Antibody Fv variants against Immunity protein 74 of a Burkholderiaceae polymorphic toxin system

Target sequence: MARAENTHNGFEYSVQTLPKQGIGGADLQIFGFRGFVLIPNDTDAQPAMQIPVQCLEEEGYRRENWALDAAIDEAKAIIDGKRPLKGPTALR

Starting Fv, with heavy and light chains each numbered sequentially: VH: QVQLVQSGAEVKKPGASVKVSCKASGYTFTDGTINWMRQAPGQGLEWMGWIKPGHDVATYADKFQGRVTFTLDTSISTAYMELSRLRSDDTAVYYCARADDDDLYNDYWGQGTLVTVSS VL: DVVMTQSPLSLPVTLGQPASISCRSSQSVAVSKGDTDLHWYLQKPGQSPQLLIYLLSNRASGVPDRFSGSGSGTDFTLKISRVEAEDVGVYYCMQSFPTPHTFGQGTKLEIK

Co-folded model of the target and the binder:
């Protein structure tokens, strides 16, 4: 599995590729990804908040390096505020 | 013409660190990915990982995770590989190579840097 | 990790004769829609490796057409139709489907 960890605009991210079953193909190997962005808090008494980095591409990626590039781009887009929020915040 | 020029040979003691440089020319450095390989004497090639200048990240083979660091100085189109806590079995020729646009194969290679680790 | 196994490891050949090198992967390196992430390199004596064949069968720039790559599944072959003196060296197959990228052990081609 490929991994990338770095900072972007002062925020840490960690992403990795995942094997994924292809749509309609039992033996087809494709790649997705998962990860998180760390949001620091103002005190040491509380753990850093994590925003999940999710692979939303239903068909995934045919190559691991393409999945890794997409994961990094998604982490950076979350950090830069270029993604709609999901979950409880998005309901507001 | 694409060219990768590496730093000269080094002799190190066990437990030390080594930093190998790889200066690129003949292409836009930030468009390419640099791979690092090594070759122990009389042995085959081993992929160590890559660094992606456009994404500002490195990927390391699990075998080297925690001991190797890839860095860049884009102002002089130079990539670096630093290997720490050297052992005698780290004696090898270390290569940098430029990847294709999809990061699948290496179309240009540096001349290699011999690192010898001995007591 | 994907293990790449080459045979033979040593290949003495008479000038002008054909040569064939086998590479086997421990799992498929085929990509959907027909690509295969299998490549060949030549390391001439005292030199760095150089790209020979990429994506199973494509010759790199400047590589003569007497070199050809083929295969499917987990079995791959590099062929040289007529060996020349400049072909001496060690041939490596390499896969780049999953990380880590892995090489075969090498096949040393020599002129007898």
């Amino acid at each position: 599995m490929a991994r990338a960890e770095n900072t972007h605009n002062g925020f840490e991210y960690s992403v990795q590729t995942l094997p994924k079953q292809g749509i309609g193909g039992a033996d087809l190997q494709i790649f997705g990804f998962r990860g998180f962005v760390l949001i620091p808090n103002d005190t040491d008494a509380q753990p850093a908040m994590q925003i999940p980095v999710q692979c939303l591409e239903e068909e995934g990626y045919r190559r691991e390096n393409w999945a890794l590039d997409a994961a990094i781009d998604e982490a950076k887009a979350i950090i830069d505020g270029k993604r709609p929020l999901k979950g409880p915040t998005a309901l507001r | 013409q694409v060219q990768l020029v590496q730093s000269g040979a080094e002799v190190k003691k066990p437990g030390a660190s080594v930093k190998v440089s790889c200066k690129a020319s003949g292409y836009t450095f930030t468009d390419g990915t640099i791979n690092w390989m090594r070759q122990a004497p009389g042995q085959g090639l081993e992929w160590m990982g890559w660094i992606k200048p456009g994404h500002d990240v490195a990927t390391y083979a699990d075998k080297f995770q925690g001991r190797v660091t890839f860095t860049l100085d884009t102002s002089i189109s130079t990539a670096y590989m630093e290997l720490s806590r050297l052992r005698s079995d780290d004696t090898a020729v270390y290569y940098c190579a430029r990847a294709d646009d999809d990061d699948l194969y290496n179309d240009y290679w540096g001349q290699g840097t011999l690192v010898t680790v001995s007591s | 990790d994907v293990v790449m196994t080459q045979s033979p490891l040593s290949l003495p050949v008479t000038l002008g004769q054909p040569a064939s090198i086998s590479c086997r992967s421990s799992q498929s390196v085929a990509v959907s829609k027909g690509d295969t992430d299998l490549h060949w390199y030549l390391q001439k004596p005292g030199q760095s490796p150089q790209l020979l064949i990429y994506l199973l069968s494509n010759r790199a720039s400047g590589v003569p057409d007497r070199f050809s790559g083929s295969g499917s599944g987990t079995d791959f072959t590099l062929k040289i139709s007529r060996v020349e003196a400049e072909d001496v060296g060690v041939y490596y197959c390499m896969q780049s489907f999953p990380t880590p990228h892995t090489f075969g052990q090498g096949t040393k081609l020599e002129i007898k």

All structures and binding outcomes here were predicted by a model, and experiments might show otherwise.

1. Heavy D103Y replaced a CDR-H3 aspartate that lay against target Asn65, close to the like charge of Asp69. The short version: likely far better binding than the start. Heavy Tyr103 rested on target Arg63. Heavy Lys52 and the heavy Asp101 backbone gained hydrogen bonds to target Asn65, and heavy Asp62 formed a salt bridge with target Arg3, while heavy Trp50 and Leu104 lost contact with target Asn65 and Arg63, respectively. Relieved repulsion and aromatic packing against arginine probably both helped. This mutant became the reference.

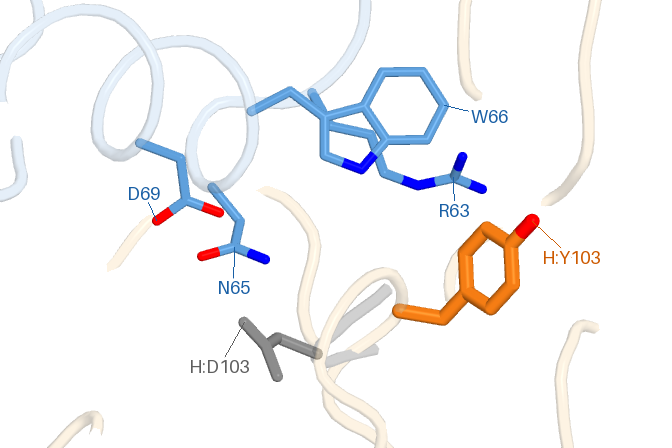
Heavy D103Y, with the old side chain gray, the new one orange, and target Arg63, Asn65, Trp66 and Asp69 blue. In every panel, a dashed line is a polar contact in that particular model; only those that persist from model to model count as bonds in the text.

2. Heavy G54E and D56N altered CDR-H2, where Gly54 had no lasting target contact and the Asp56 backbone hydrogen-bonded to target Asn6. Checked in silico, the pair looked like an upgrade. Heavy Glu54 found no steady partner and Asn56 kept the same bond, so the contacts did not explain the gain. Both replacements joined heavy D103Y in the reference.

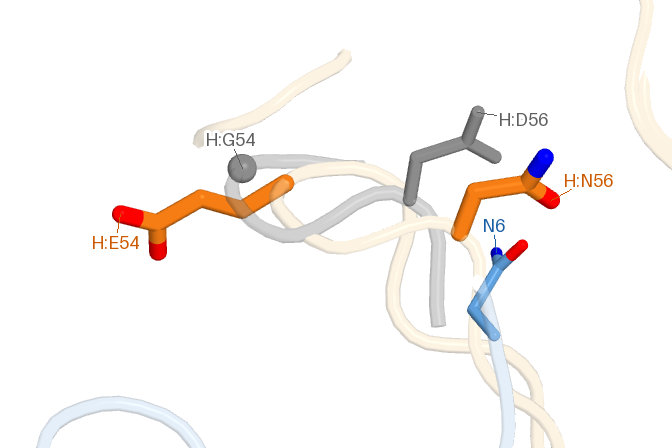
Heavy G54E and D56N with target Asn6.

3. Heavy L104Y and light S32R changed a CDR-H3 leucine that now touched target Asn65 and a CDR-L1 serine against target Arg62. Scoring suggested far poorer binding than the reference. The mutant could not be placed reliably on the target. Both side chains grew, and the arginine may have been repelled by target Arg62 and Arg63, but either replacement could have been responsible.

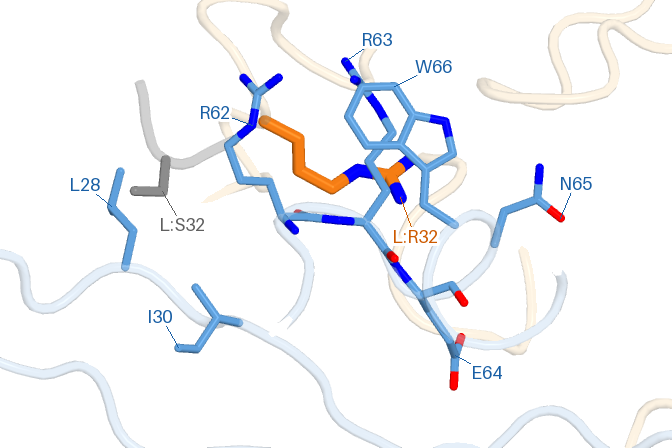
Light S32R, overlaid on the reference pose, with target Leu28, Arg62, Arg63 and their neighbours.

4. Heavy N56G and Y103I replaced the asparagine whose backbone bonded to target Asn6 and the tyrosine lying on target Arg63. Given these replacements, predicted binding dropped steeply. No dependable complex emerged. Glycine may have loosened CDR-H2, or branched isoleucine may have been a poor substitute for a flat ring against arginine.

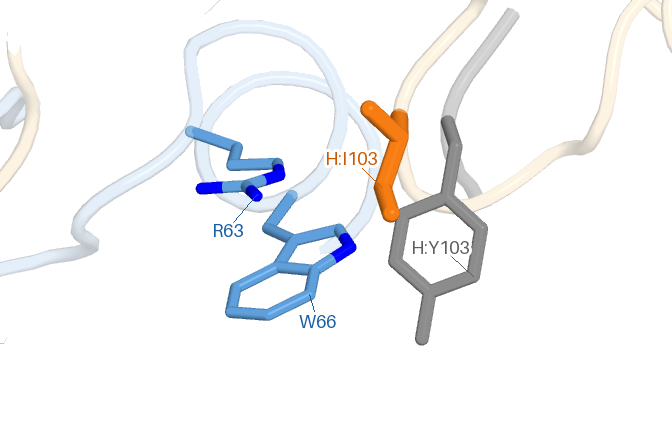
Heavy Y103I with target Arg63 and Trp66.

5. Heavy H55W and N56Q enlarged adjacent CDR-H2 residues. The histidine had touched target Ile72 and hydrogen-bonded to Lys76 on the same helix, while the asparagine backbone held target Asn6. In silico, affinity declined sharply relative to the reference. The binding geometry was uncertain. Tryptophan was possibly too bulky beside the helix, though its effect was not separated from the glutamine's.

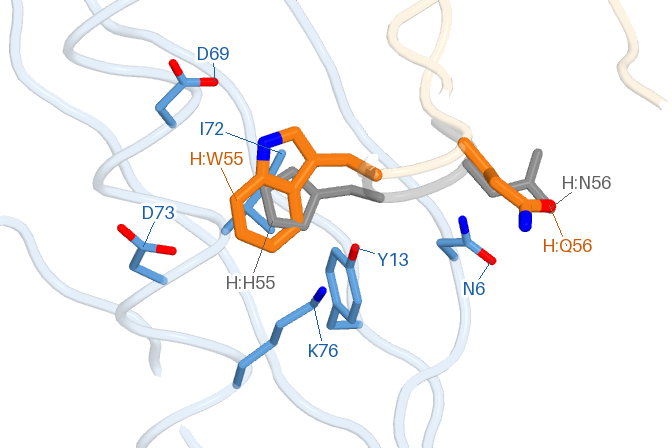
Heavy H55W and N56Q with target Asn6, Tyr13, Asp69, Ile72, Asp73 and Lys76.

6. Light A30I and G34W changed CDR-L1, where Ala30 only grazed target Leu28 and Gly34 had no consistent partner. The pair amounted to a predicted downgrade. Light Ile30 still just brushed target Leu28, and light Trp34 made no lasting contact. The added hydrophobic bulk thus found no new packing, and losing a flexible glycine may have strained the loop.

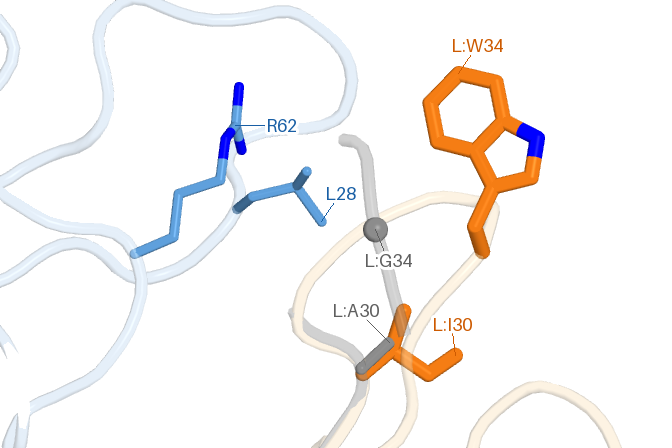
Light A30I and G34W with target Leu28 and Arg62.

7. Heavy T59I came with light S28F. The threonine had lain against target Ala2 and hydrogen-bonded to the Arg3 backbone in the same strand, while the serine scarcely reached target Leu28. In short, binding was likely far worse. The model gave no trustworthy arrangement. Isoleucine lacks the hydroxyl needed for that bond, a plausible cost, although the large phenylalanine could also have interfered.

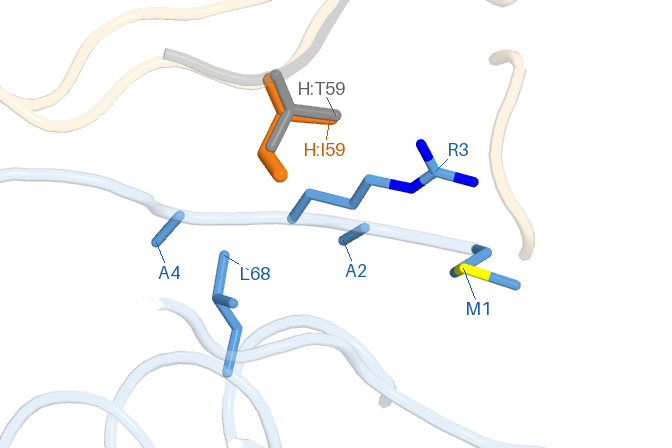
Heavy T59I, overlaid on the reference pose, with target Met1 to Ala4 and Leu68.

8. Heavy N56G was paired with heavy D102E. The asparagine had made its backbone bond to target Asn6, and the CDR-H3 aspartate had hydrogen-bonded to target Trp66 and, through its backbone, to target Asn65. The computational check showed a large downgrade. New contacts could not be assigned. The longer acid may have fitted poorly, but the glycine, shared with mutant 4, was also a suspect.

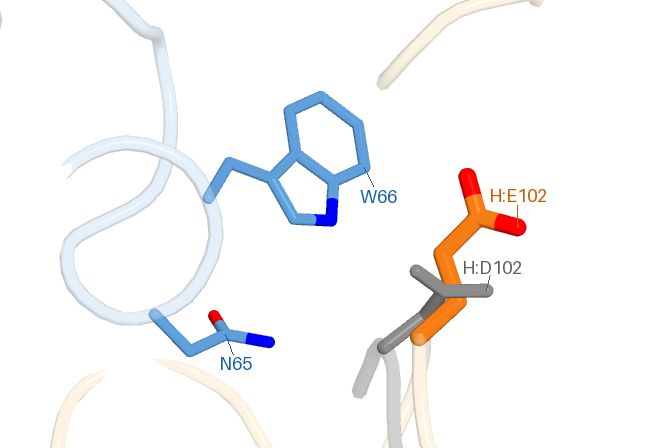
Heavy D102E with target Asn65 and Trp66.

9. Light D37T and T99S altered two polar contacts. The CDR-L1 aspartate had packed against target Arg63 in a salt bridge. The CDR-L3 threonine had nestled against target Glu64, hydrogen-bonding to it through both backbone and side chain, and had also bonded to the target Met1 backbone. Scoring pointed to much poorer binding. The pose was unresolved. Losing the charge opposite target Arg63 seemed a likely cause, though serine also lacked threonine's methyl group for packing.

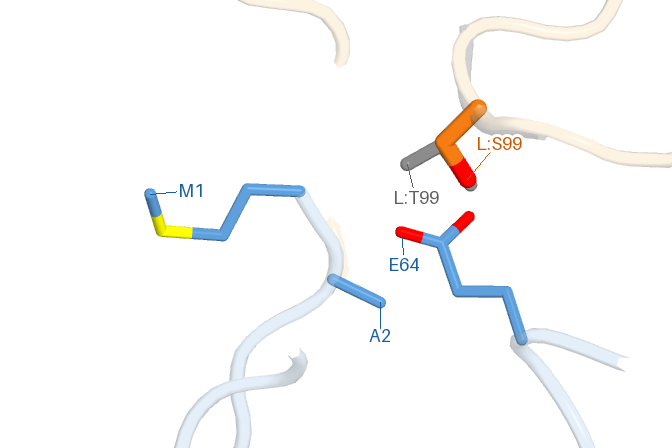
Light T99S, overlaid on the reference pose, with target Met1, Ala2 and Glu64.

10. Heavy H55W and light S32Y put large aromatics in place of the histidine on target Ile72 and Lys76 and the serine on target Arg62. With these replacements, modelled binding fell far below the reference. The Fv found no convincing position. Crowding at either site was plausible, echoing mutants 3 and 5.

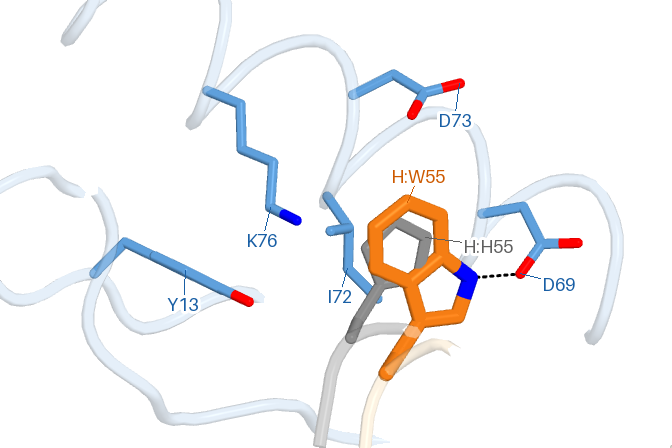
Heavy H55W with target Tyr13, Asp69, Ile72, Asp73 and Lys76.

11. Heavy D101S and light S32G shortened the aspartate whose backbone bonded to target Asn65 and the serine touching target Arg62. Computed affinity was about on par with the reference, which was retained. Heavy Ser101 preserved its bond, and the light Gly32 backbone hydrogen-bonded to target Arg62. Both positions apparently could work through the main chain.

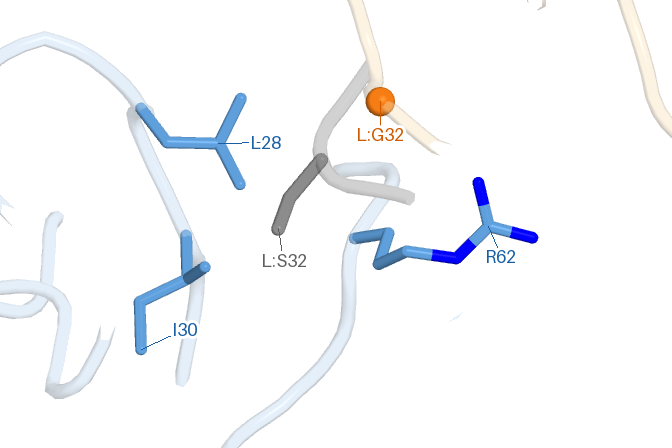
Light S32G with target Leu28, Ile30 and Arg62.

12. Heavy D102L and light P98R replaced the aspartate bonded to target Asn65 and Trp66 and a CDR-L3 proline that skimmed target Phe31 and Glu64. The prediction read as a downgrade to binding. Heavy Leu102 bonded to both former partners through its backbone, and light Arg98 hydrogen-bonded to target Gln29 and leaned on Phe31. However, light Asp35 traded its salt bridge with target Arg63 for a backbone hydrogen bond. That loss, or the loss of proline's rigidity or the heavy-chain carboxylate, may have outweighed the additions.

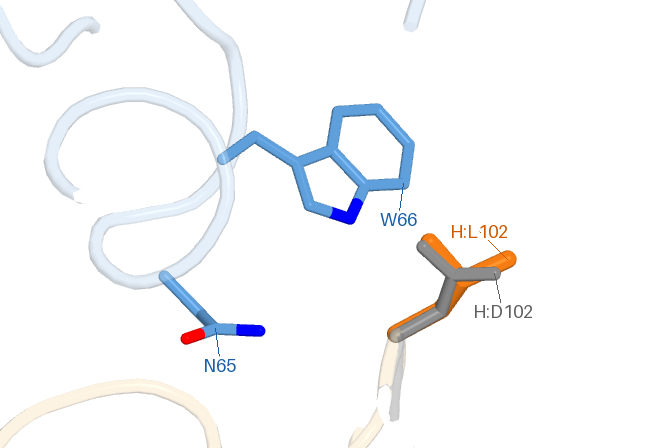
Heavy D102L with target Asn65 and Trp66.

13. Heavy V57F changed only the CDR-H2 valine seated against target Ala4 and Tyr13. The short version: likely much worse binding. No credible docking remained. The space against these strand residues probably suited a compact side chain and could not accept a phenyl ring.

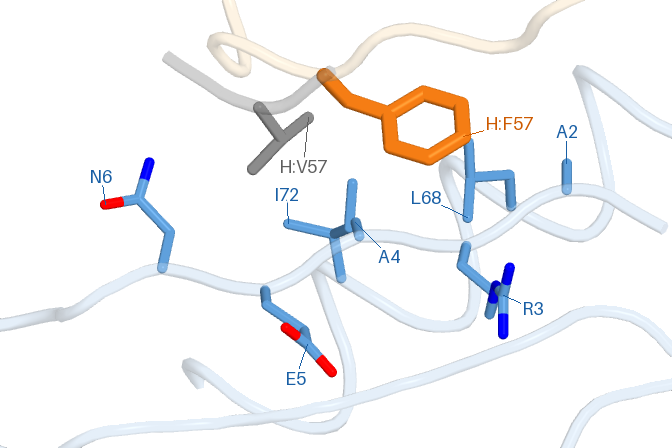
Heavy V57F with target Ala2 to Asn6, Leu68 and Ile72.

14. Heavy K52G removed the CDR-H2 side chain that hydrogen-bonded to target Asn65 and formed a salt bridge with Asp69. Checked in silico, it looked like a severe downgrade. The complex was too uncertain to interpret. Glycine could supply neither side-chain interaction and may also have made the loop more flexible.

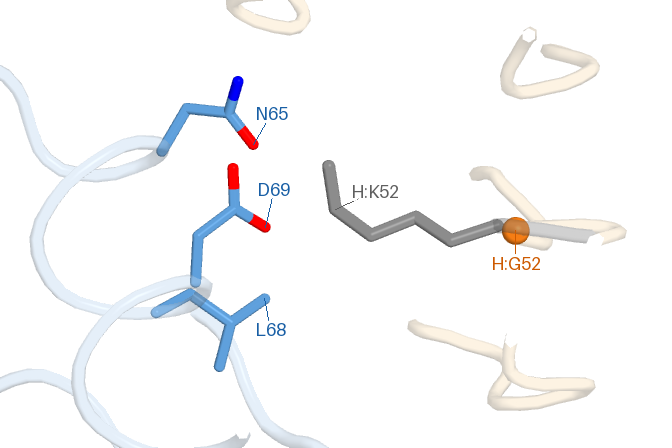
Heavy K52G, overlaid on the reference pose, with target Asn65, Leu68 and Asp69.

15. Heavy H55Y and A58S replaced the histidine contacting target Ile72 and Lys76 and an alanine in glancing contact with target Arg3. Scoring suggested essentially unchanged binding, and the reference stood. Heavy Tyr55 stayed on target Ile72, lost the Lys76 bond and bonded through its backbone to target Asn6, while heavy Ser58 remained peripheral. Heavy Trp50 lost its packing on target Leu68, and heavy Lys52 its salt bridge with target Asp69. These interactions were apparently dispensable or compensated, hinting that the lysine contributed more than a charge pair.

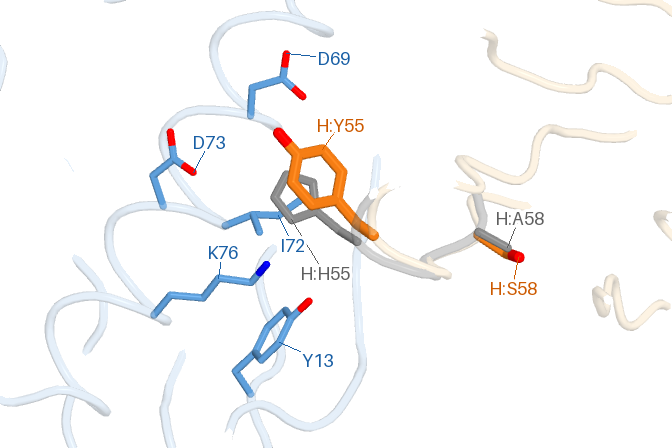
Heavy H55Y and A58S with target Tyr13, Asp69, Ile72, Asp73 and Lys76.

The best design was mutant 2, carrying heavy G54E, D56N and D103Y. It was predicted to bind far better than the start, with moderate confidence in its interface.

Final sequence: VH: QVQLVQSGAEVKKPGASVKVSCKASGYTFTDGTINWMRQAPGQGLEWMGWIKPEHNVATYADKFQGRVTFTLDTSISTAYMELSRLRSDDTAVYYCARADDDYLYNDYWGQGTLVTVSS VL: DVVMTQSPLSLPVTLGQPASISCRSSQSVAVSKGDTDLHWYLQKPGQSPQLLIYLLSNRASGVPDRFSGSGSGTDFTLKISRVEAEDVGVYYCMQSFPTPHTFGQGTKLEIK

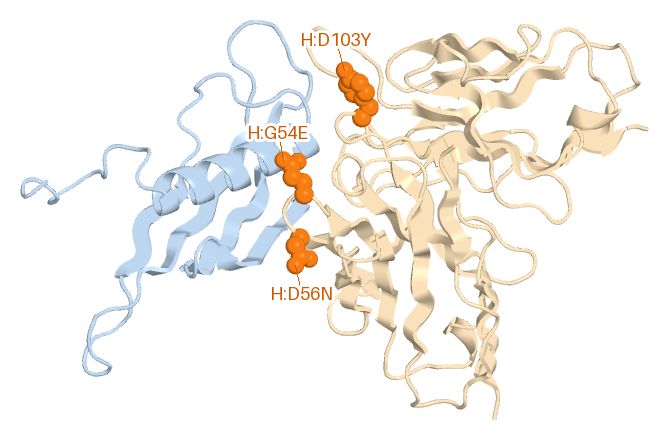
The final complex, with the target pale blue, the binder pale orange, and heavy Glu54, Asn56 and Tyr103 as orange spheres.

The predictions favored a binder that gripped target Arg62 and Arg63, the following helix and the N-terminal strand. Single replacements gave the clearest preferences: tyrosine over aspartate at heavy 103, near target Arg63 and Asp69; lysine over glycine at heavy 52, reaching target Asn65; and compact valine over phenylalanine at heavy 57, against target Ala4 and Tyr13.

Paired replacements argued less directly for keeping acids at light 35 and 37 opposite target Arg63, threonines at heavy 59 and light 99 for the target strand and Glu64, and aspartate at heavy 102 beside target Trp66. Heavy 55 tolerated histidine or tyrosine, and light 32 serine or glycine. Mutants with tryptophan at heavy 55, glycine at heavy 56 or added bulk in CDR-L1 were consistently predicted to bind worse, so those choices looked best avoided, although none was tested alone.